# Designing a minibinder for dTDP-4-dehydrorhamnose 3,5-epimerase

The target is bacterial dTDP-4-dehydrorhamnose 3,5-epimerase.

Target sequence: MTVKETKLKGCFIIEPQVFKDKRGYFVESYNQVAFNKALGLDINFVQDNESQSSKGVLRGLHYQLGEHAQAKLVRVLKGKVLDVVVDVRPKSVTFGEHFCVELSEANKKQLFVPKGFAHGFLVLQDHTIFSYKCDNFYNKASEAGIIYNDKDLDIDWQFAKEQLIISDKDLLLPSFKNAEL

Starting binder sequence: QRELSAEELQKLSFDELYEYFRQMYRAARAAGDDAAEISVMSTAFRVMSFLGYPFADIREALRRILEGR

Predicted structure:
């Protein structure tokens, strides 16, 4: 596998090696020993989540506070997303910066999102299956977030507002200036 | 540097706010108090944001504090 650090410290793009033949493909999508060695980490993922969503669905920007903070390894099993992360670590030199990457079935790219990042994605294709590993469990009381269209972050989601399908809960998230850190 | 009240902080110029939070951060670093370091930086962001300073200027100020500038 190849690993590249993004402009956000501790956030990595991972490209697994894919073996193809006449029957299809094989990919080792996750190997804990190889992953931790390549990234210099000691991550133990404990929960996997999966969703299927329609084109235009936007989820985020989400994180969990304190001891419930989550690192994530994100990939797309079918279809395509624009994946977006924001560094919300107060002691980070990239605090308040964001990074966008396309994740797809075709490119097999994965994104490692460290603890202290807000995360969201825009579904670019119908019937997209989005999958991620977490190193900590869901905790409702520690949930936090930032509104997707925050004026300071100025994230280019690529779709016009009219094309977006966003939950009521996500539409009520605070601006970055008012977010819990 | 003593901890200033919200009223006192509102009276400071941006350069004075920067220096205040720089000193507070250095004190937290010297004490080895990670929670205080985080609290100083998050408070700096919140205060500067509340006072209406441009986001780019706030980020640069926070970066300078972290880098020991």

All structures and binding effects here are computed predictions, not measurements.

## I38Q, M41W and F45Y

In binder helix 3, Ile38 touches the target's Pro90 and Lys91, Met41 its Pro90, and Phe45 its Phe95, Phe176, Lys177 and Leu181. How do these substitutions change predicted binding?

Result: They erode it severely. The binder shifts, Trp41 takes over Phe45's partners, and Tyr45 hydrogen-bonds to target Asp152. Both salt bridges to target Lys91 disappear. The bulky tryptophan may force the move, but it is not tested alone.

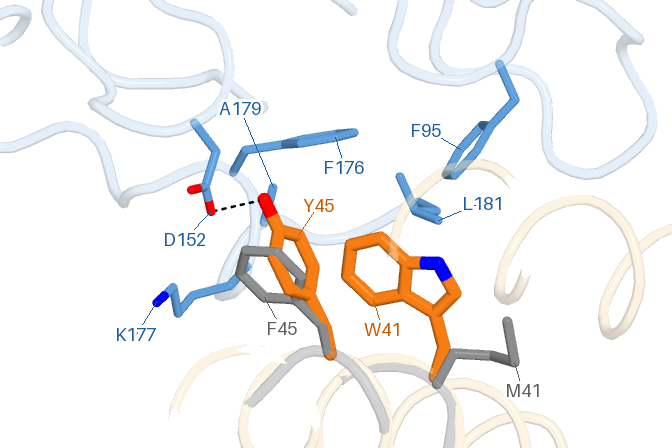
F45Y and M41W near target Phe95, Asp152 and Phe176, with the old binder overlaid on the new pose (old side chains gray, new orange, target blue). Only one of the repeated predictions is pictured each time, with dashes for its possible hydrogen bonds; the description keeps to bonds found in a majority of the models.

## Y25F

Tyr25, in binder helix 2, grazes the target's Lys91. Does Y25F tighten or loosen the modelled complex?

Result: Neither; it is about the same, and Tyr25 stays. Phe25 makes no lasting target contact, so the hydroxyl probably contributes little.

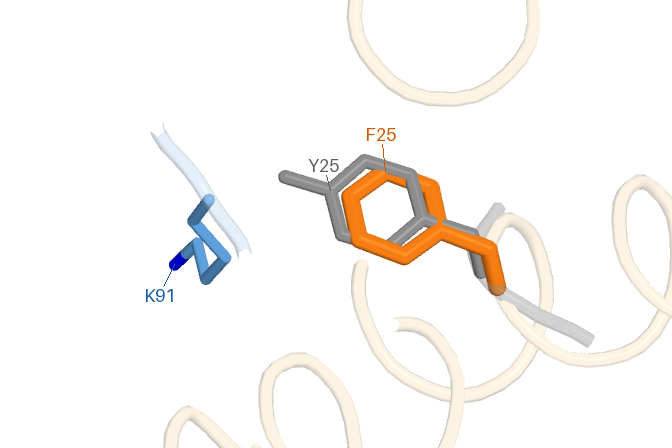
Y25F with target Lys91.

## S42R

Ser42, in binder helix 3, lies against the target's Pro90 and Leu181. Is the S42R variant predicted to be a stronger or weaker candidate?

Result: Stronger, it seems, and it becomes the working design. Arg42 rests on target Leu181 and hydrogen-bonds to its backbone, while binder Tyr53 gains a backbone hydrogen bond to target Lys177. Arginine's reach and positive charge plausibly suit this end of the target chain.

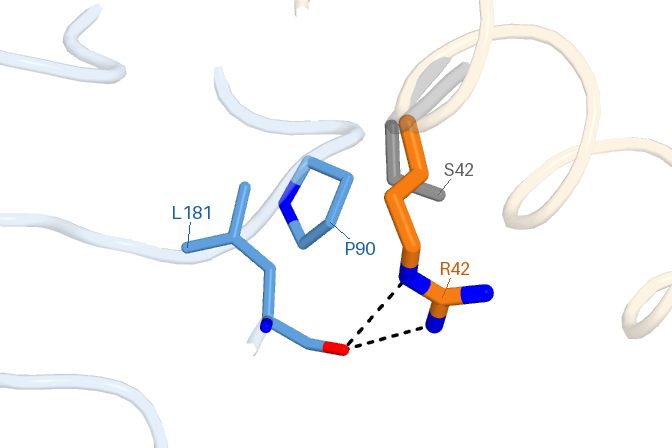
S42R with target Pro90 and Leu181.

## I38Q, F45L and L66I

Binder Ile38 touches the target's Pro90 and Lys91, Phe45 its hydrophobic patch around Phe95, and Leu66 (helix 4) its Lys91, Ser92 and Val93. Is predicted binding gained or reduced?

Result: Greatly reduced. Leu45 reaches only target Phe95, while Gln38 and Ile66 keep only Lys91. Thinner packing at all three positions is the likely cost.

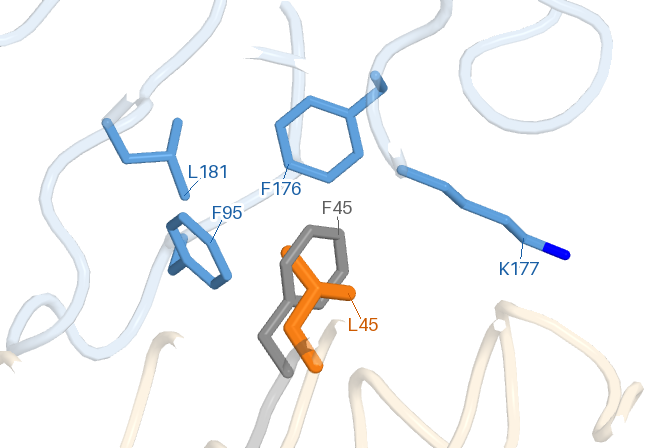
F45L with target Phe95, Phe176, Lys177 and Leu181.

## I38E, R46K and L62M

Binder Ile38 meets the target's Pro90 and Lys91, Arg46 (helix 3) brushes its Leu181, and Leu62 (helix 4) rests on its Phe95. Is this variant expected to bind less well than the working design?

Result: No; better binding is predicted, and all three substitutions carry forward. Glu38 keeps both neighbors, Lys46 skims target Ala179, and Met62 touches target Pro90 as well as Phe95. An acid near Lys91 and a flexible hydrophobic chain could each help, but their effects cannot be separated.

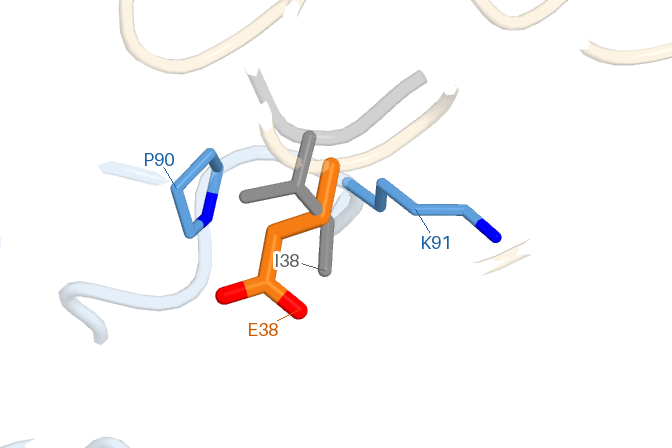
I38E with target Pro90 and Lys91.

## D34E

Asp34, in binder helix 3, forms a salt bridge with the target's Lys91. What does D34E do to predicted binding?

Result: It leaves predicted binding about as is, and Asp34 stays. Glu34 hardly reaches the lysine, while binder Lys46 gains a hydrogen bond to the target's Lys177 backbone. The bridge may be dispensable with binder Glu37 and Glu38 nearby.

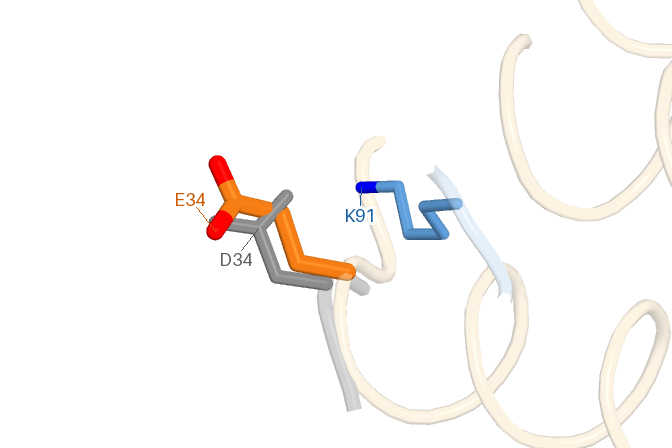
D34E with target Lys91.

## R59L

Arg59, in binder helix 4, touches the target's Gly96, hydrogen-bonds to its Phe95 backbone and forms a salt bridge with its Glu97. Does R59L tighten or loosen the modelled complex?

Result: Neither appreciably, so the working design stands. Leu59 lies against target Phe95 and Gly96, and binder Phe55 gains contact with target Lys177. Nonpolar packing apparently offsets the lost polar bonds.

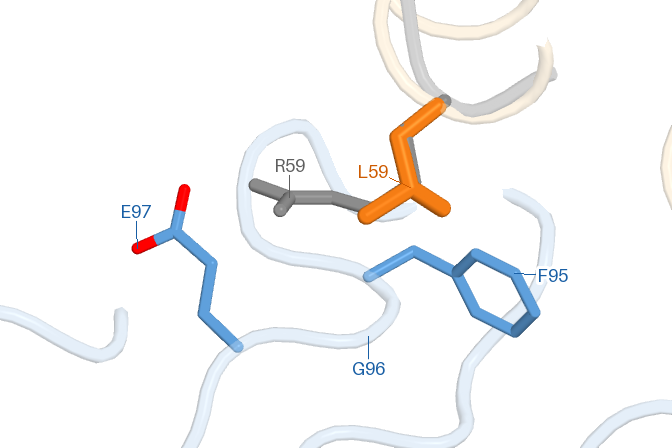
R59L with target Phe95, Gly96 and Glu97.

## F50K and R59L

Phe50, in binder helix 3, has no persistent target contact, while Arg59 engages the target's Phe95, Gly96 and Glu97. Does replacing both give a stronger or weaker predicted candidate?

Result: Stronger, it seems, and both join the working design. Leu59 again meets target Phe95 and Gly96. Since R59L alone is neutral, the gain presumably comes from F50K or the pairing. Contacts do not explain it, as Lys50 also stays clear of the target.

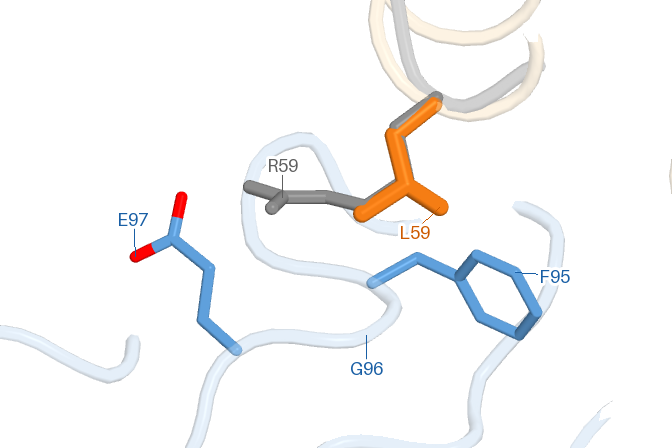
R59L with target Phe95, Gly96 and Glu97.

## M41G, F45Y and E67I

Binder Met41 touches the target's Pro90, Phe45 covers its hydrophobic patch, and Glu67 (helix 4) grazes its Val93. Is predicted binding gained or reduced?

Result: Reduced. Gly41 scarcely meets Pro90, Tyr45 loses target Leu181, and Ile67 makes no steady contact. Glycine may both leave a gap and weaken the helix, though the blame could be shared.

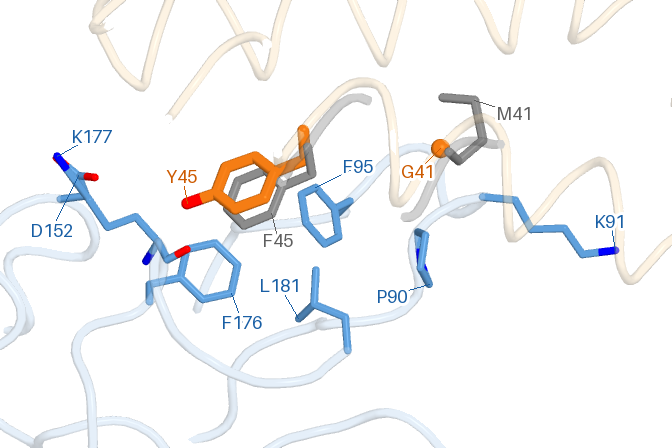
F45Y and M41G near target Pro90, Phe95, Phe176 and Leu181.

## E37N, F45L and R63Y

Binder Glu37 (helix 3) forms a salt bridge with the target's Lys91, Phe45 spans its hydrophobic patch, and Arg63 (helix 4) brushes its Val93. Is this variant expected to bind less well than the working design?

Result: Yes, far weaker binding is predicted. The model finds no reliable placement for the binder, so new contacts cannot be read. Removing a charge partner and an aromatic anchor together may be too much.

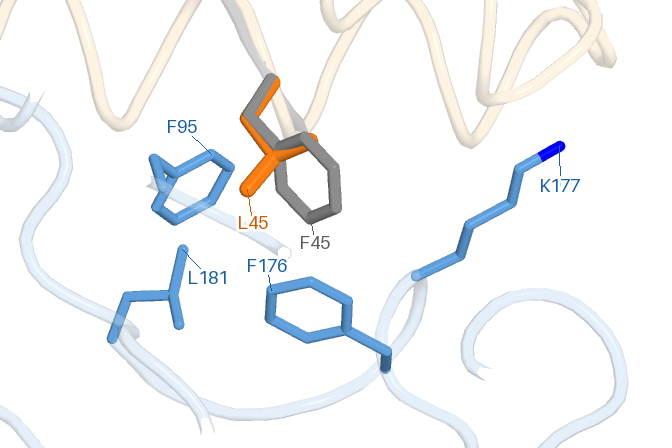
F45L, overlaid on the earlier design's pose, with target Phe95, Phe176, Lys177 and Leu181.

## F45L, G52Q and M62K

Binder Phe45 and Met62 both touch the target's Phe95, and loop residue Gly52 skims its Lys177. How do these substitutions change predicted binding?

Result: They erode it sharply. Leu45 loses target Phe176 and Lys177, and Gln52 remains peripheral. Lys62 hydrogen-bonds to the target's Pro90 backbone but brings a charge against Phe95. Both that charge and the missing ring could hurt.

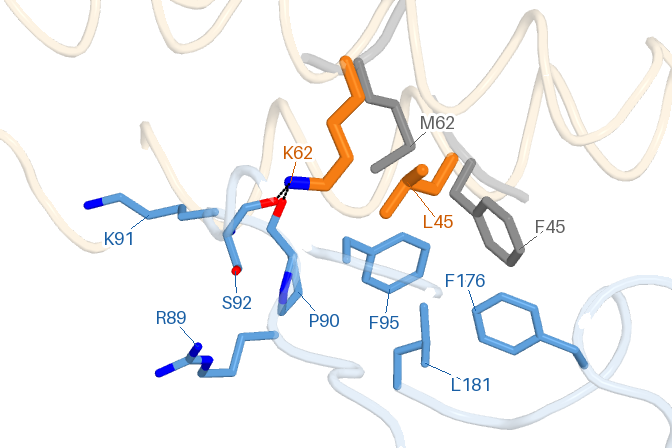
F45L and M62K near target Pro90, Phe95, Phe176 and Leu181.

## S49D and R63E

Ser49, in binder helix 3, sits against the target's Lys177, and Arg63 lightly touches its Val93. Do two acids here tighten or loosen the modelled complex?

Result: They loosen it greatly, leaving no trustworthy pose. Despite the neighboring lysine, aspartate may fit poorly at position 49, or Glu63 may be repelled by target Glu97.

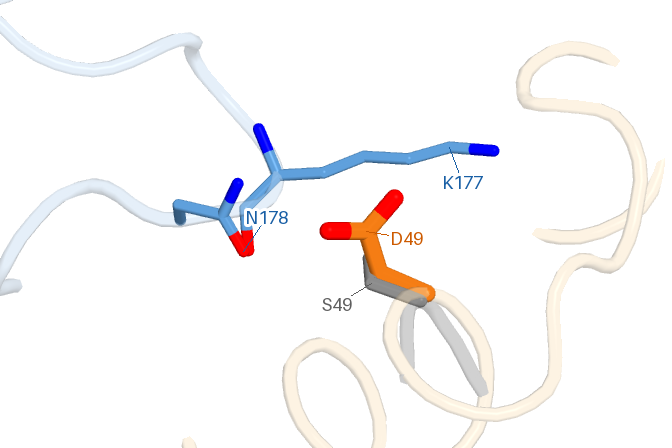
S49D, overlaid on the earlier design's pose, with target Lys177 and Asn178.

## E37D, E38A and F55E

Binder Glu37 and Glu38 flank the target's Lys91, while Phe55 (helix 4) contacts its Asp152, Phe176 and Lys177. Is this variant predicted to be a stronger or weaker candidate?

Result: Much weaker, it seems, and its position on the target is uncertain. Glu55 would replace a ring with a negative charge near Asp152, while the shorter residues at 37 and 38 may engage Lys91 less well.

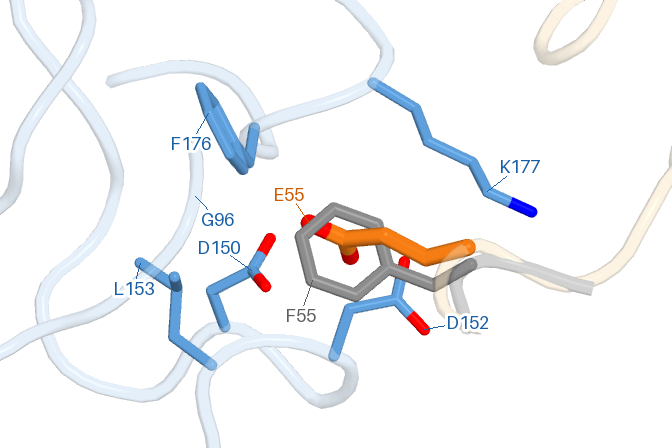
F55E, overlaid on the earlier design's pose, near target Asp152, Phe176 and Lys177.

## S49L

Binder Ser49 rests against the target's Lys177. Is predicted binding gained or reduced with S49L?

Result: Reduced. Leu49 still touches Lys177, but binder Phe45, Tyr53 and Phe55 all lose their contacts with it. The larger side chain probably crowds the lysine away from these partners.

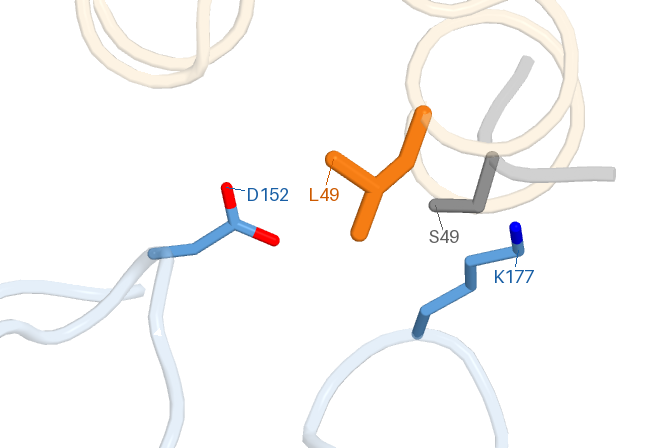
S49L with target Asp152 and Lys177.

## S49A and F55Y

Binder Ser49 and Phe55 both touch the target's Lys177, and Phe55 also meets its Asp152 and Phe176. Is this variant expected to bind less well than the working design?

Result: Yes, weaker binding is predicted. Ala49 keeps its contact, while Tyr55 hydrogen-bonds to the target's Gly96 backbone and loses Lys177. Either the lost serine hydroxyl or a repositioned ring could be responsible.

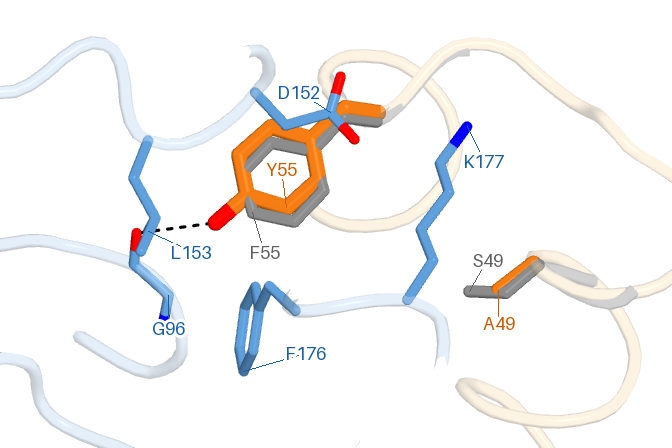
F55Y and S49A near target Gly96, Asp152, Phe176 and Lys177.

## What this target wants from a binder

The best design carries I38E, S42R, R46K, F50K, R59L and L62M. It has a confidently modelled interface and is predicted to bind far better than the starting design.

Final sequence: QRELSAEELQKLSFDELYEYFRQMYRAARAAGDDAAEESVMRTAFKVMSKLGYPFADILEAMRRILEGR

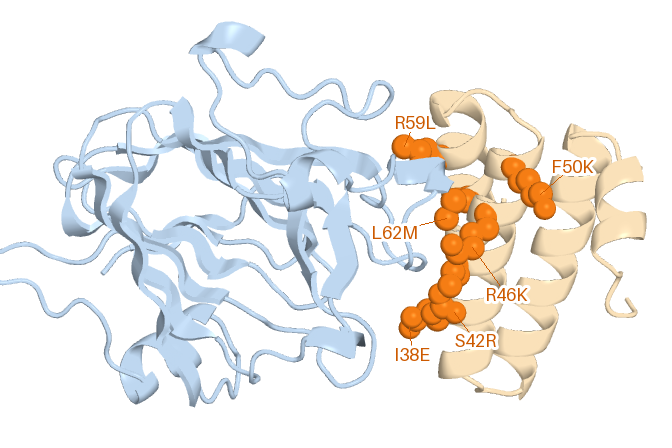
The final complex, with the target pale blue, the binder pale orange and side chains that differ from the start as orange spheres.

The predictions favor a hydrophobic center. Binder Phe45 and Phe55 meet target Phe176 and Lys177, Phe45, Leu59 and Met62 cover target Phe95, and Met41 rests on target Pro90. Position 59 also tolerates arginine.

At the edges, they favor acids at binder positions 34, 37 and 38, alongside Leu66, around target Lys91. Arg42, the only substitution that helps on its own, hydrogen-bonds to the backbone of target Leu181, and Lys46 to that of Ala179. Position 49 appears to suit a small serine, leaving target Lys177 accessible.

The predictions argue against leucine at 49 and, less directly, against replacing Met41, Phe45 or Phe55 or adding charge at 49 or 62. Those latter changes appear only in combinations, so their individual costs remain uncertain.